The target is a YbaB/EbfC family nucleoid-associated protein from Nocardia.

Target sequence: MPTRVIRLSRRNFDRGTTLSRANGPDEIQRINEQLAGIRGSARAQDGSVSIVADVGGRIKDLWIADWAVEQHGTQRLAEIIIDKHRTALAAAHDEALRVFDAPEGSRAPQL

Starting nanobody (VHH), numbered sequentially along the chain: QVQLVESGGGLVQAGGSLRLSCAASGALSSLDLVTWFRQAPGKEREFVAAVEISSGSTTYLPSVKGRFTISRDNAKNTVYLQMSSLKPEDTAVYYCGGPSYKNRLSASPNYYWGQGTQVTVSS

In silico complex, binder last:
Amino acid sequence: MPTRVIRLSRRNFDRGTTLSRANGPDEIQRINEQLAGIRGSARAQDGSVSIVADVGGRIKDLWIADWAVEQHGTQRLAEIIIDKHRTALAAAHDEALRVFDAPEGSRAPQL
Amino acid sequence: QVQLVESGGGLVQAGGSLRLSCAASGALSSLDLVTWFRQAPGKEREFVAAVEISSGSTTYLPSVKGRFTISRDNAKNTVYLQMSSLKPEDTAVYYCGGPSYKNRLSASPNYYWGQGTQVTVSS
């Protein structure tokens, strides 16, 4: 199966007019930079936890309400955080698919 | 700033009902979630119920599930807590509050709180 080269839009990473024979390493670098910027988020339904992750699963931000430990206990709160991290990661992956599968005529940069 | 004002508290016999209101000073849609908490004398603040404003999804403290119903009225910018089958242990000051997020990728909310309304359930 041939590897598909995904072209990045100029809106978020264009650092000038490239003269254009820049497939290969420059395009791969642009793809990697765009992937590194993609985020997904998730929030517990009761407002106790909010989390942001990147496509690699790194936690970029985590917010825990000051009442959450008392309400849930430490064990249940840990389970909520783990579940919302999984959900945020899935959201990041869905965003990556949306960005890289956008139709040709609408290939504007996405953040 | 959004302000939240609770009303509807009072004294009620065990087994009775009350409906609390949480009125927002601005559009309810500017909040992501409206939450009811309660605090009894000498106790920590306790989550009671929440409603997600955009979806209508609800969450309840297990001990009130089936007795309390949270709802929203977007036209009146108001969230309600219908309390039924009230017990003396439901006696508390009830507060409404809620997080508001700058965007879908913000983890930290601005959090809004009301002043509280007293609910007293006598035996």

All structures and outcomes here come from computational prediction, not from an assay.

## Trial 1: P99L

Pro99, in the binder's CDR3, has no stable contact with the target. In the P99L variant, predicted recognition of the target is better, and this becomes the working design.

Leu99 lightly contacts target Gly47 and Trp63. Binder Ala107 gains a backbone hydrogen bond to target Asp61 and packing against Leu62 and Trp63, while binder Leu33, Arg104 and Leu105 lose contacts. Since leucine itself touches so little, the benefit may come from the loop settling differently without proline's backbone constraint.

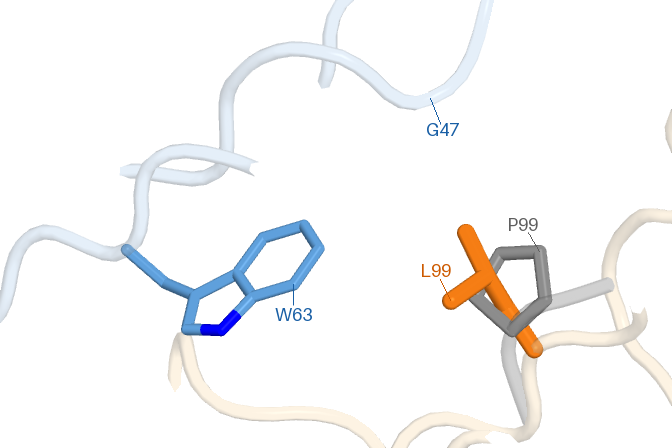
P99L beside target Gly47 and Trp63, with the old side chain gray, the new one orange and target residues blue. These views use one predicted model apiece and draw its polar contacts as dashes; the text goes by what most predictions agree on, which may be fewer bonds.

## Trial 2: L33T and L99F

Binder Leu33, in CDR1, grazes the target's Gln45–Gly47 loop, and Leu99 grazes target Gly47 and Trp63. The predicted effect of L33T with L99F is a large reduction in binding, and neither is kept.

The variant cannot be placed reliably on the target, so no contacts explain the loss. Phenylalanine may be too bulky, or threonine may disturb CDR1.

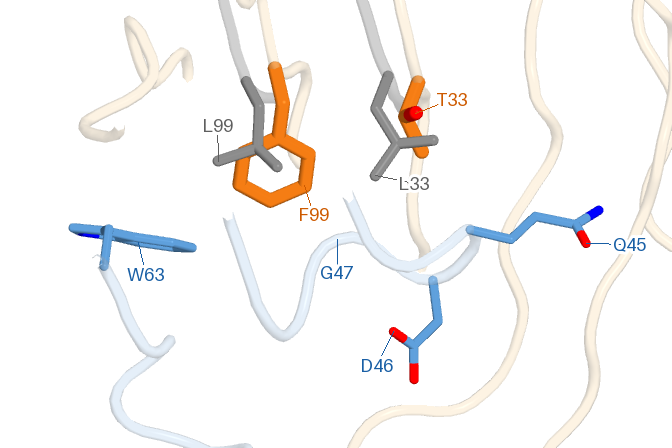
L33T and L99F with target Gln45, Asp46, Gly47 and Trp63.

## Trial 3: S57H and Y111M

Binder Ser57, in CDR2, hydrogen-bonds to target Gln45, and Tyr111, in CDR3, to target Trp67. With S57H and Y111M, modelled binding is probably indistinguishable from that of the working design, which stands.

His57 keeps the hydrogen bond and also rests against target Gln45. Met111 lies against target Trp63 in place of the bond to Trp67, and binder Thr59 reaches target Asp46. These changes may be individually small or may cancel.

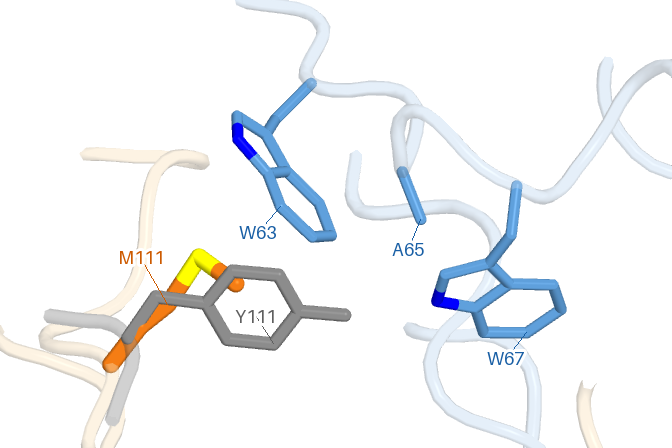
Y111M with target Trp63, Ala65 and Trp67.

## Trial 4: S108R

Ser108, in CDR3, sits against target Trp63. S108R produces tighter predicted binding and is carried forward.

Arg108 stays on Trp63 and adds a salt bridge to target Asp61. Arginine plausibly suits the site because its long stem can lie along the ring while its charged tip reaches the carboxylate. Binder Arg104 and Leu105 recover the contacts lost in trial 1, and Ala107 gives up those it gained.

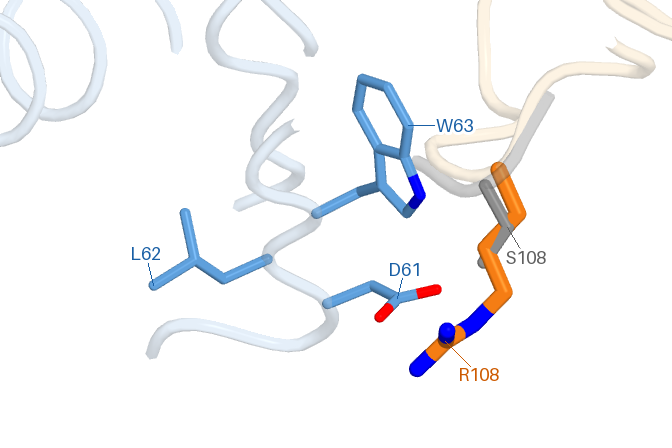
S108R with target Asp61, Leu62 and Trp63.

## Trial 5: S106V and Y111E

In CDR3, Ser106 makes a backbone hydrogen bond to target Arg43, while Tyr111 contacts target Trp63 and hydrogen-bonds to Trp67. In the S106V and Y111E variant, predicted recognition improves, and both substitutions join the working design.

Val106 trades its hydrogen bond for light contact with target Val52 and Asp61, and Glu111 retains only Trp63. Binder Leu99 settles against target Gly47, and binder Ala107 regains its bond to target Asp61 and contact with Leu62. Binder Arg45 loses its salt bridge to target Asp66, and binder Arg104 its backbone bonds to target Ser41 and Arg43. Closer seating of CDR3 on the target's strands may outweigh these losses, though neither substitution can be credited alone.

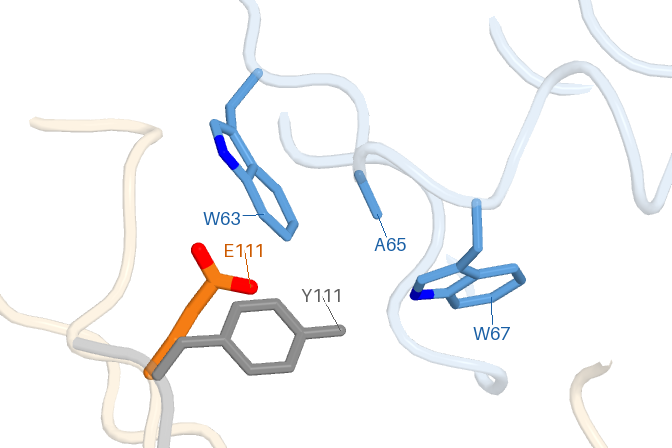
Y111E with target Trp63, Ala65 and Trp67.

## Trial 6: Y101W

Tyr101, in CDR3, lies against target Arg43. The computed effect of Y101W on binding is neutral, so tyrosine stays.

Trp101 keeps that contact, extends to target Ser50 and Trp63, and hydrogen-bonds to Ser50. Losses elsewhere may offset the added surface: binder Arg104 loses its salt bridge to target Glu95, and binder Glu111 leaves target Trp63.

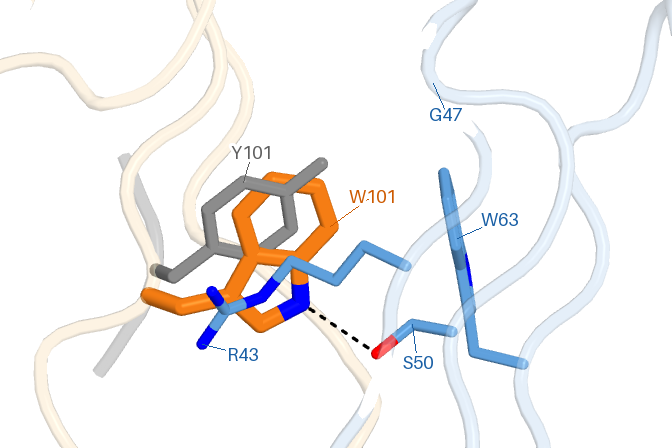
Y101W with target Arg43, Gly47, Ser50 and Trp63.

## Trial 7: Y101L

Y101L replaces the same binder ring, resting on target Arg43, with a branched aliphatic side chain. Predicted binding is looser than in the working design, and the substitution is dropped.

Leu101 makes no lasting target contact. Since tryptophan is tolerated, the position appears to need an aromatic face, which pairs well with arginine's flat, charged group. Hydrophobicity alone seems insufficient.

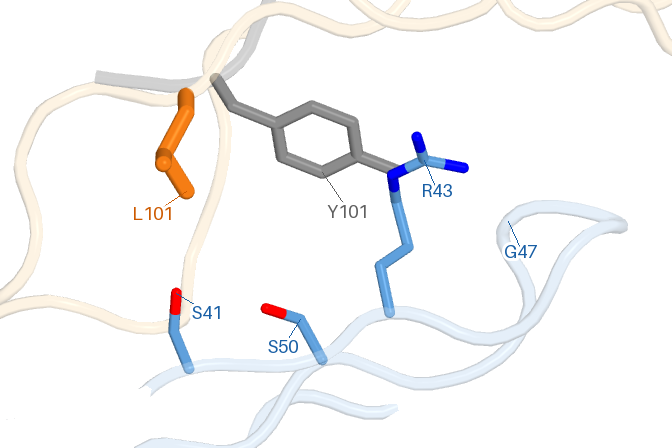
Y101L with target Ser41, Arg43, Gly47 and Ser50.

## Trial 8: T59N and P109Y

Thr59, in CDR2, brushes target Gln45, and Pro109, in CDR3, rests on target Trp63. Together, T59N and P109Y produce much weaker predicted binding, and the working design is unchanged.

No dependable bound arrangement emerges. Losing a compact, rigid proline against Trp63 is a plausible cause, but T59N may contribute.

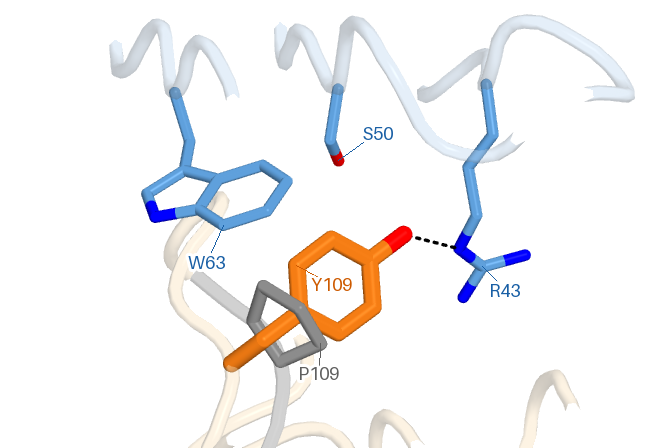
P109Y with target Arg43, Ser50 and Trp63.

## Trial 9: L33M

Binder Leu33 only skims target Gln45, Asp46 and Gly47. In the L33M variant, predicted recognition is intact but no better, and leucine is retained.

Met33 lies more fully against that loop. Binder Thr59 and Arg104 gain packing with target Asp46 and Glu95, respectively, while binder Glu111 leaves target Trp63. Extra packing on this polar loop seems to bring little net benefit.

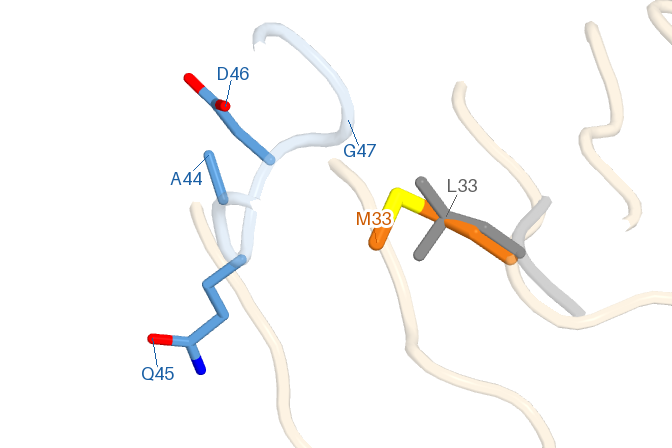
L33M with target Ala44, Gln45, Asp46 and Gly47.

## Trial 10: L33N and A50G

Like binder Leu33, Ala50 in CDR2 makes marginal contact with target Gln45 and Asp46. Judged against the working design, the predicted effect of L33N with A50G is neutral, and neither is adopted.

Asn33 hydrogen-bonds to the backbone of target Gln45, while Gly50 has no stable contact. Binder Ser57, Thr59 and Leu99 gain packing, but binder Glu44 and Glu111 lose theirs, and framework Phe47 loses its backbone bond to target Gln71. Contact appears to be redistributed without net gain.

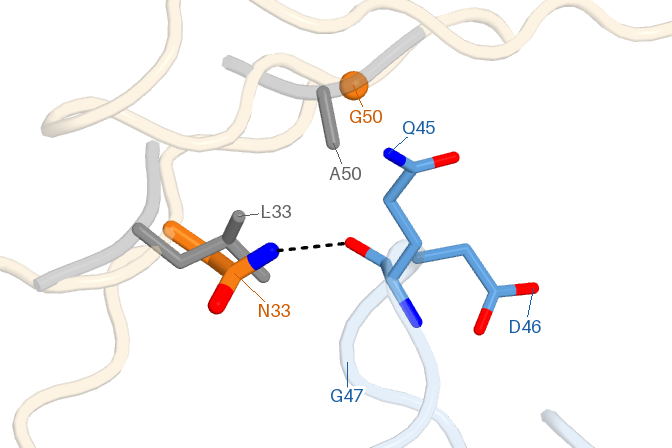
L33N and A50G with target Gln45, Asp46 and Gly47.

## Trial 11: L99N and Y101D

Binder Leu99 and Tyr101 lie against target Gly47 and Arg43, respectively. With L99N and Y101D, binding is expected to be far looser, and the pair is discarded.

The complex is too uncertain for its contacts to be read. Aspartate could in principle pair with Arg43, but removing both an aromatic ring and a hydrophobic side chain probably costs more than any such attraction returns.

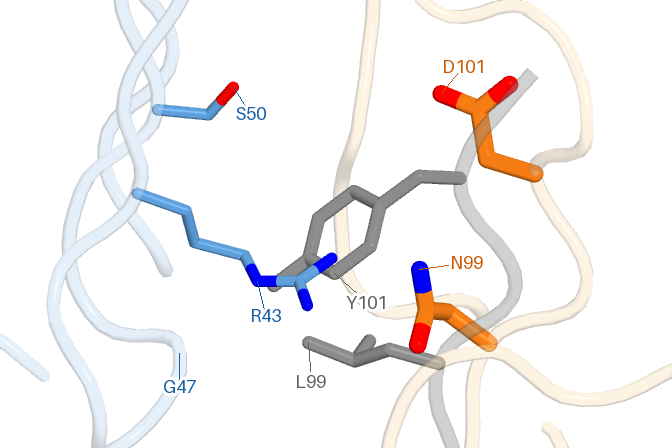
L99N and Y101D with target Arg43, Gly47 and Ser50.

## Trial 12: S55D

Ser55, in CDR2, has no persistent target contact. S55D leaves predicted binding essentially unaltered and is not kept.

Asp55 also stays off the target, which likely explains why the charge matters little. Binder Leu99 and Arg104 gain packing with target Trp63 and Glu95, respectively, without evident benefit.

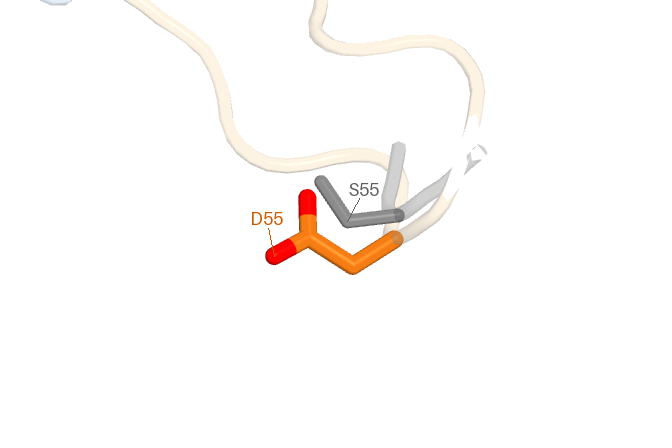
S55D, with no target residue near enough to draw.

## Trial 13: S100A and L105Y

In CDR3, Ser100 makes no stable target contact, and Leu105 lies against target Arg39. In the S100A and L105Y variant, predicted recognition is better, and both enter the working design.

Ala100 remains off the target, and Tyr105 keeps the Arg39 contact. Binder Leu99 and Arg104 gain the same packing as in the neutral trial 12, so that is unlikely to be the whole explanation. Tyrosine may pair better with arginine, or alanine may favor the bound loop shape; the trial does not separate them.

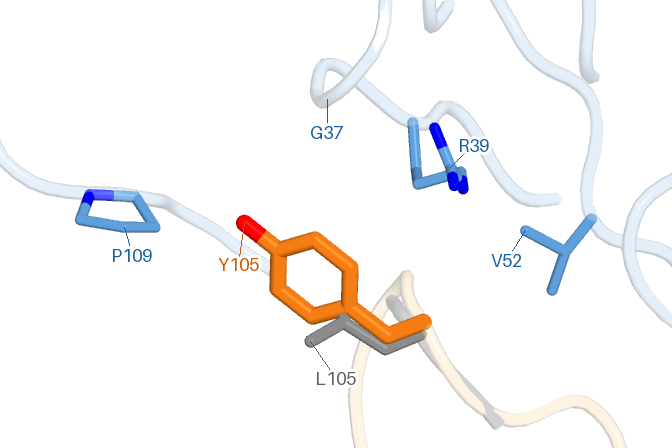
L105Y with the target's Gly37, Arg39, Val52 and Pro109.

## Trial 14: S57G and P109K

Binder Ser57 now only brushes target Gln45, and binder Pro109 rests on target Trp63. The modelled effect of S57G with P109K is a large reduction in binding, so both are dropped.

Gly57 and Lys109 keep those same contacts, and binder Thr59 gains a hydrogen bond to target Gln45. However, binder Leu99 loses its packing with target Gly47 and Trp63, and binder Asn103 its backbone bond to target Arg43. These CDR3 losses suggest that proline holds the loop in shape, although glycine's flexibility may also matter.

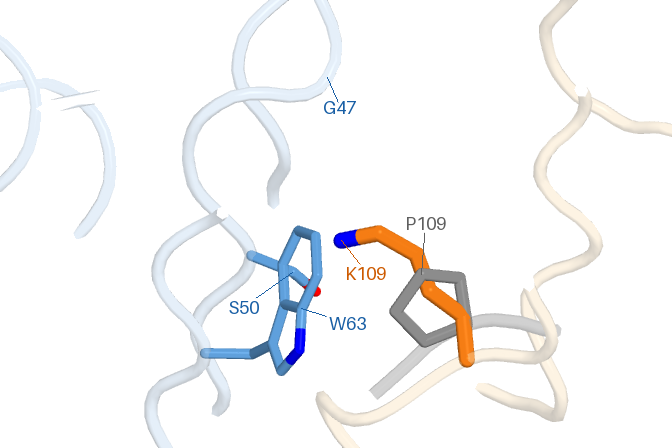
P109K with target Gly47, Ser50 and Trp63.

## Trial 15: K102R

Lys102, in CDR3, has no consistent partner on the target. In predicted binding, K102R is probably indistinguishable from the working design, and lysine stays.

Arg102 just reaches target Arg43, and other contacts are unchanged, as might be expected for a charge-preserving exchange at the margin of the interface.

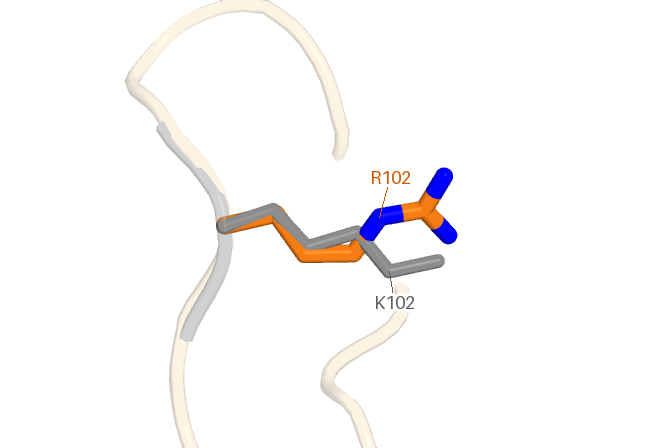
K102R, with no target residue near enough to draw.

## Trial 16: Y101S and P109Y

Binder Tyr101 and Pro109 sit against target Arg43 and Trp63, respectively. Y101S with P109Y produces much weaker predicted binding, and neither is retained.

Ser101 loses contact, while Tyr109 lies against target Arg43, Ser50 and Trp63 and hydrogen-bonds to Arg43 and Ser50. Binder Glu52 and Arg108 gain salt bridges to target Arg43 and Asp61, respectively. Yet binder Leu99 again loses target Gly47, binder Asn103 its backbone bond to target Arg43, and binder Arg104 its packing with target Arg39. New side-chain contacts apparently cannot make up for the missing ring and an altered loop.

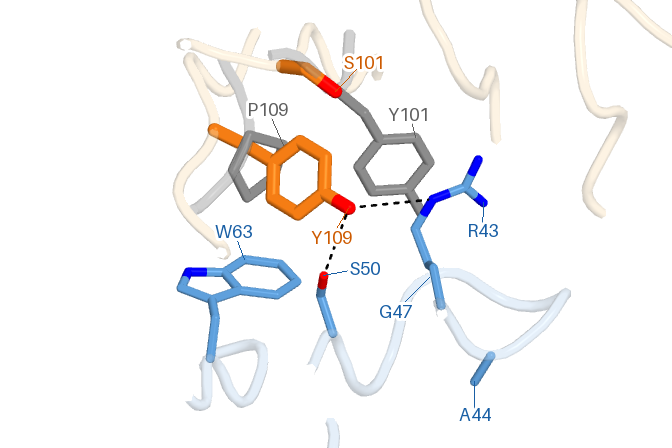
Y101S and P109Y with target Arg43, Ala44, Gly47, Ser50 and Trp63.

## Trial 17: A107K

Ala107, in CDR3, nestles among target Ser50, Asp61, Leu62 and Trp63, with backbone hydrogen bonds to Ser50 and Asp61. In the A107K variant, predicted recognition is far poorer, and alanine stays.

Lys107 retains only packing against Asp61, and binder Arg104 loses packing with target Arg39 and Glu95. The site probably has no room for lysine, whose bulk would push the backbone out of hydrogen-bonding range despite the complementary charge nearby.

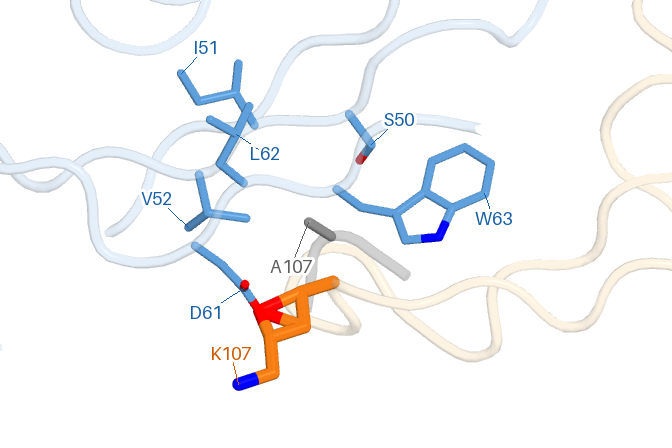
A107K with target Ser50, Ile51, Val52, Asp61, Leu62 and Trp63.

## Final design and target preferences

The best design carries P99L, S100A, L105Y, S106V, S108R and Y111E. It is predicted to bind far better than the starting nanobody, and its interface is modelled with confidence.

Final sequence: QVQLVESGGGLVQAGGSLRLSCAASGALSSLDLVTWFRQAPGKEREFVAAVEISSGSTTYLPSVKGRFTISRDNAKNTVYLQMSSLKPEDTAVYYCGGLAYKNRYVARPNEYWGQGTQVTVSS

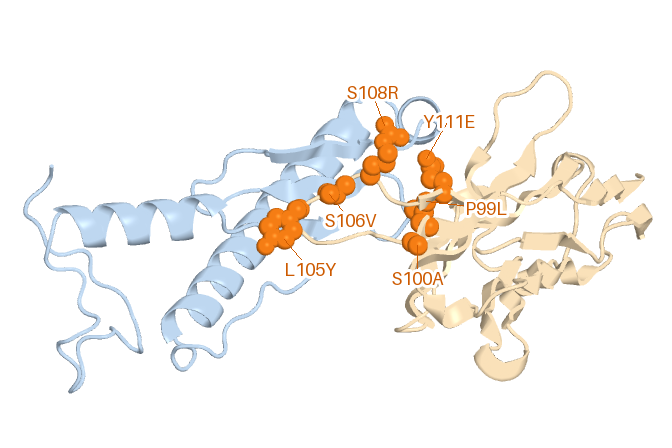
The final complex, with the target pale blue, the binder pale orange and side chains that differ from the start as orange spheres.

The predictions favor a CDR3 seated closely on the target's strands around Arg43, Ser50, Asp61 and Trp63. On the binder, this means a small residue at 107, an aromatic at 101, leucine rather than proline at 99, and probably proline at 109, with the Asn103 backbone bonded to target Arg43. Arginine is preferred to serine at 108 and lies on target Trp63, although its salt bridge does not persist in the final model. Binder Val106 with Glu111, and Ala100 with Tyr105, are supported only as pairs. Binder Arg104 engages target Arg39 and Glu95, and framework Phe37, Glu44, Arg45 and Phe47 cover the target helix bearing Trp67, Glu70 and Gln71, though no trial varies these positions.

The predictions disfavor a bulky residue at binder position 107 and loss of the ring at 101. Every variant that replaces binder Leu99 or Pro109 also fares much worse, though always alongside a second substitution. Added contact with target Gln45 and Asp46 brings no clear predicted gain, and new hydrogen bonds or salt bridges appear not to help when CDR3 loses its fit.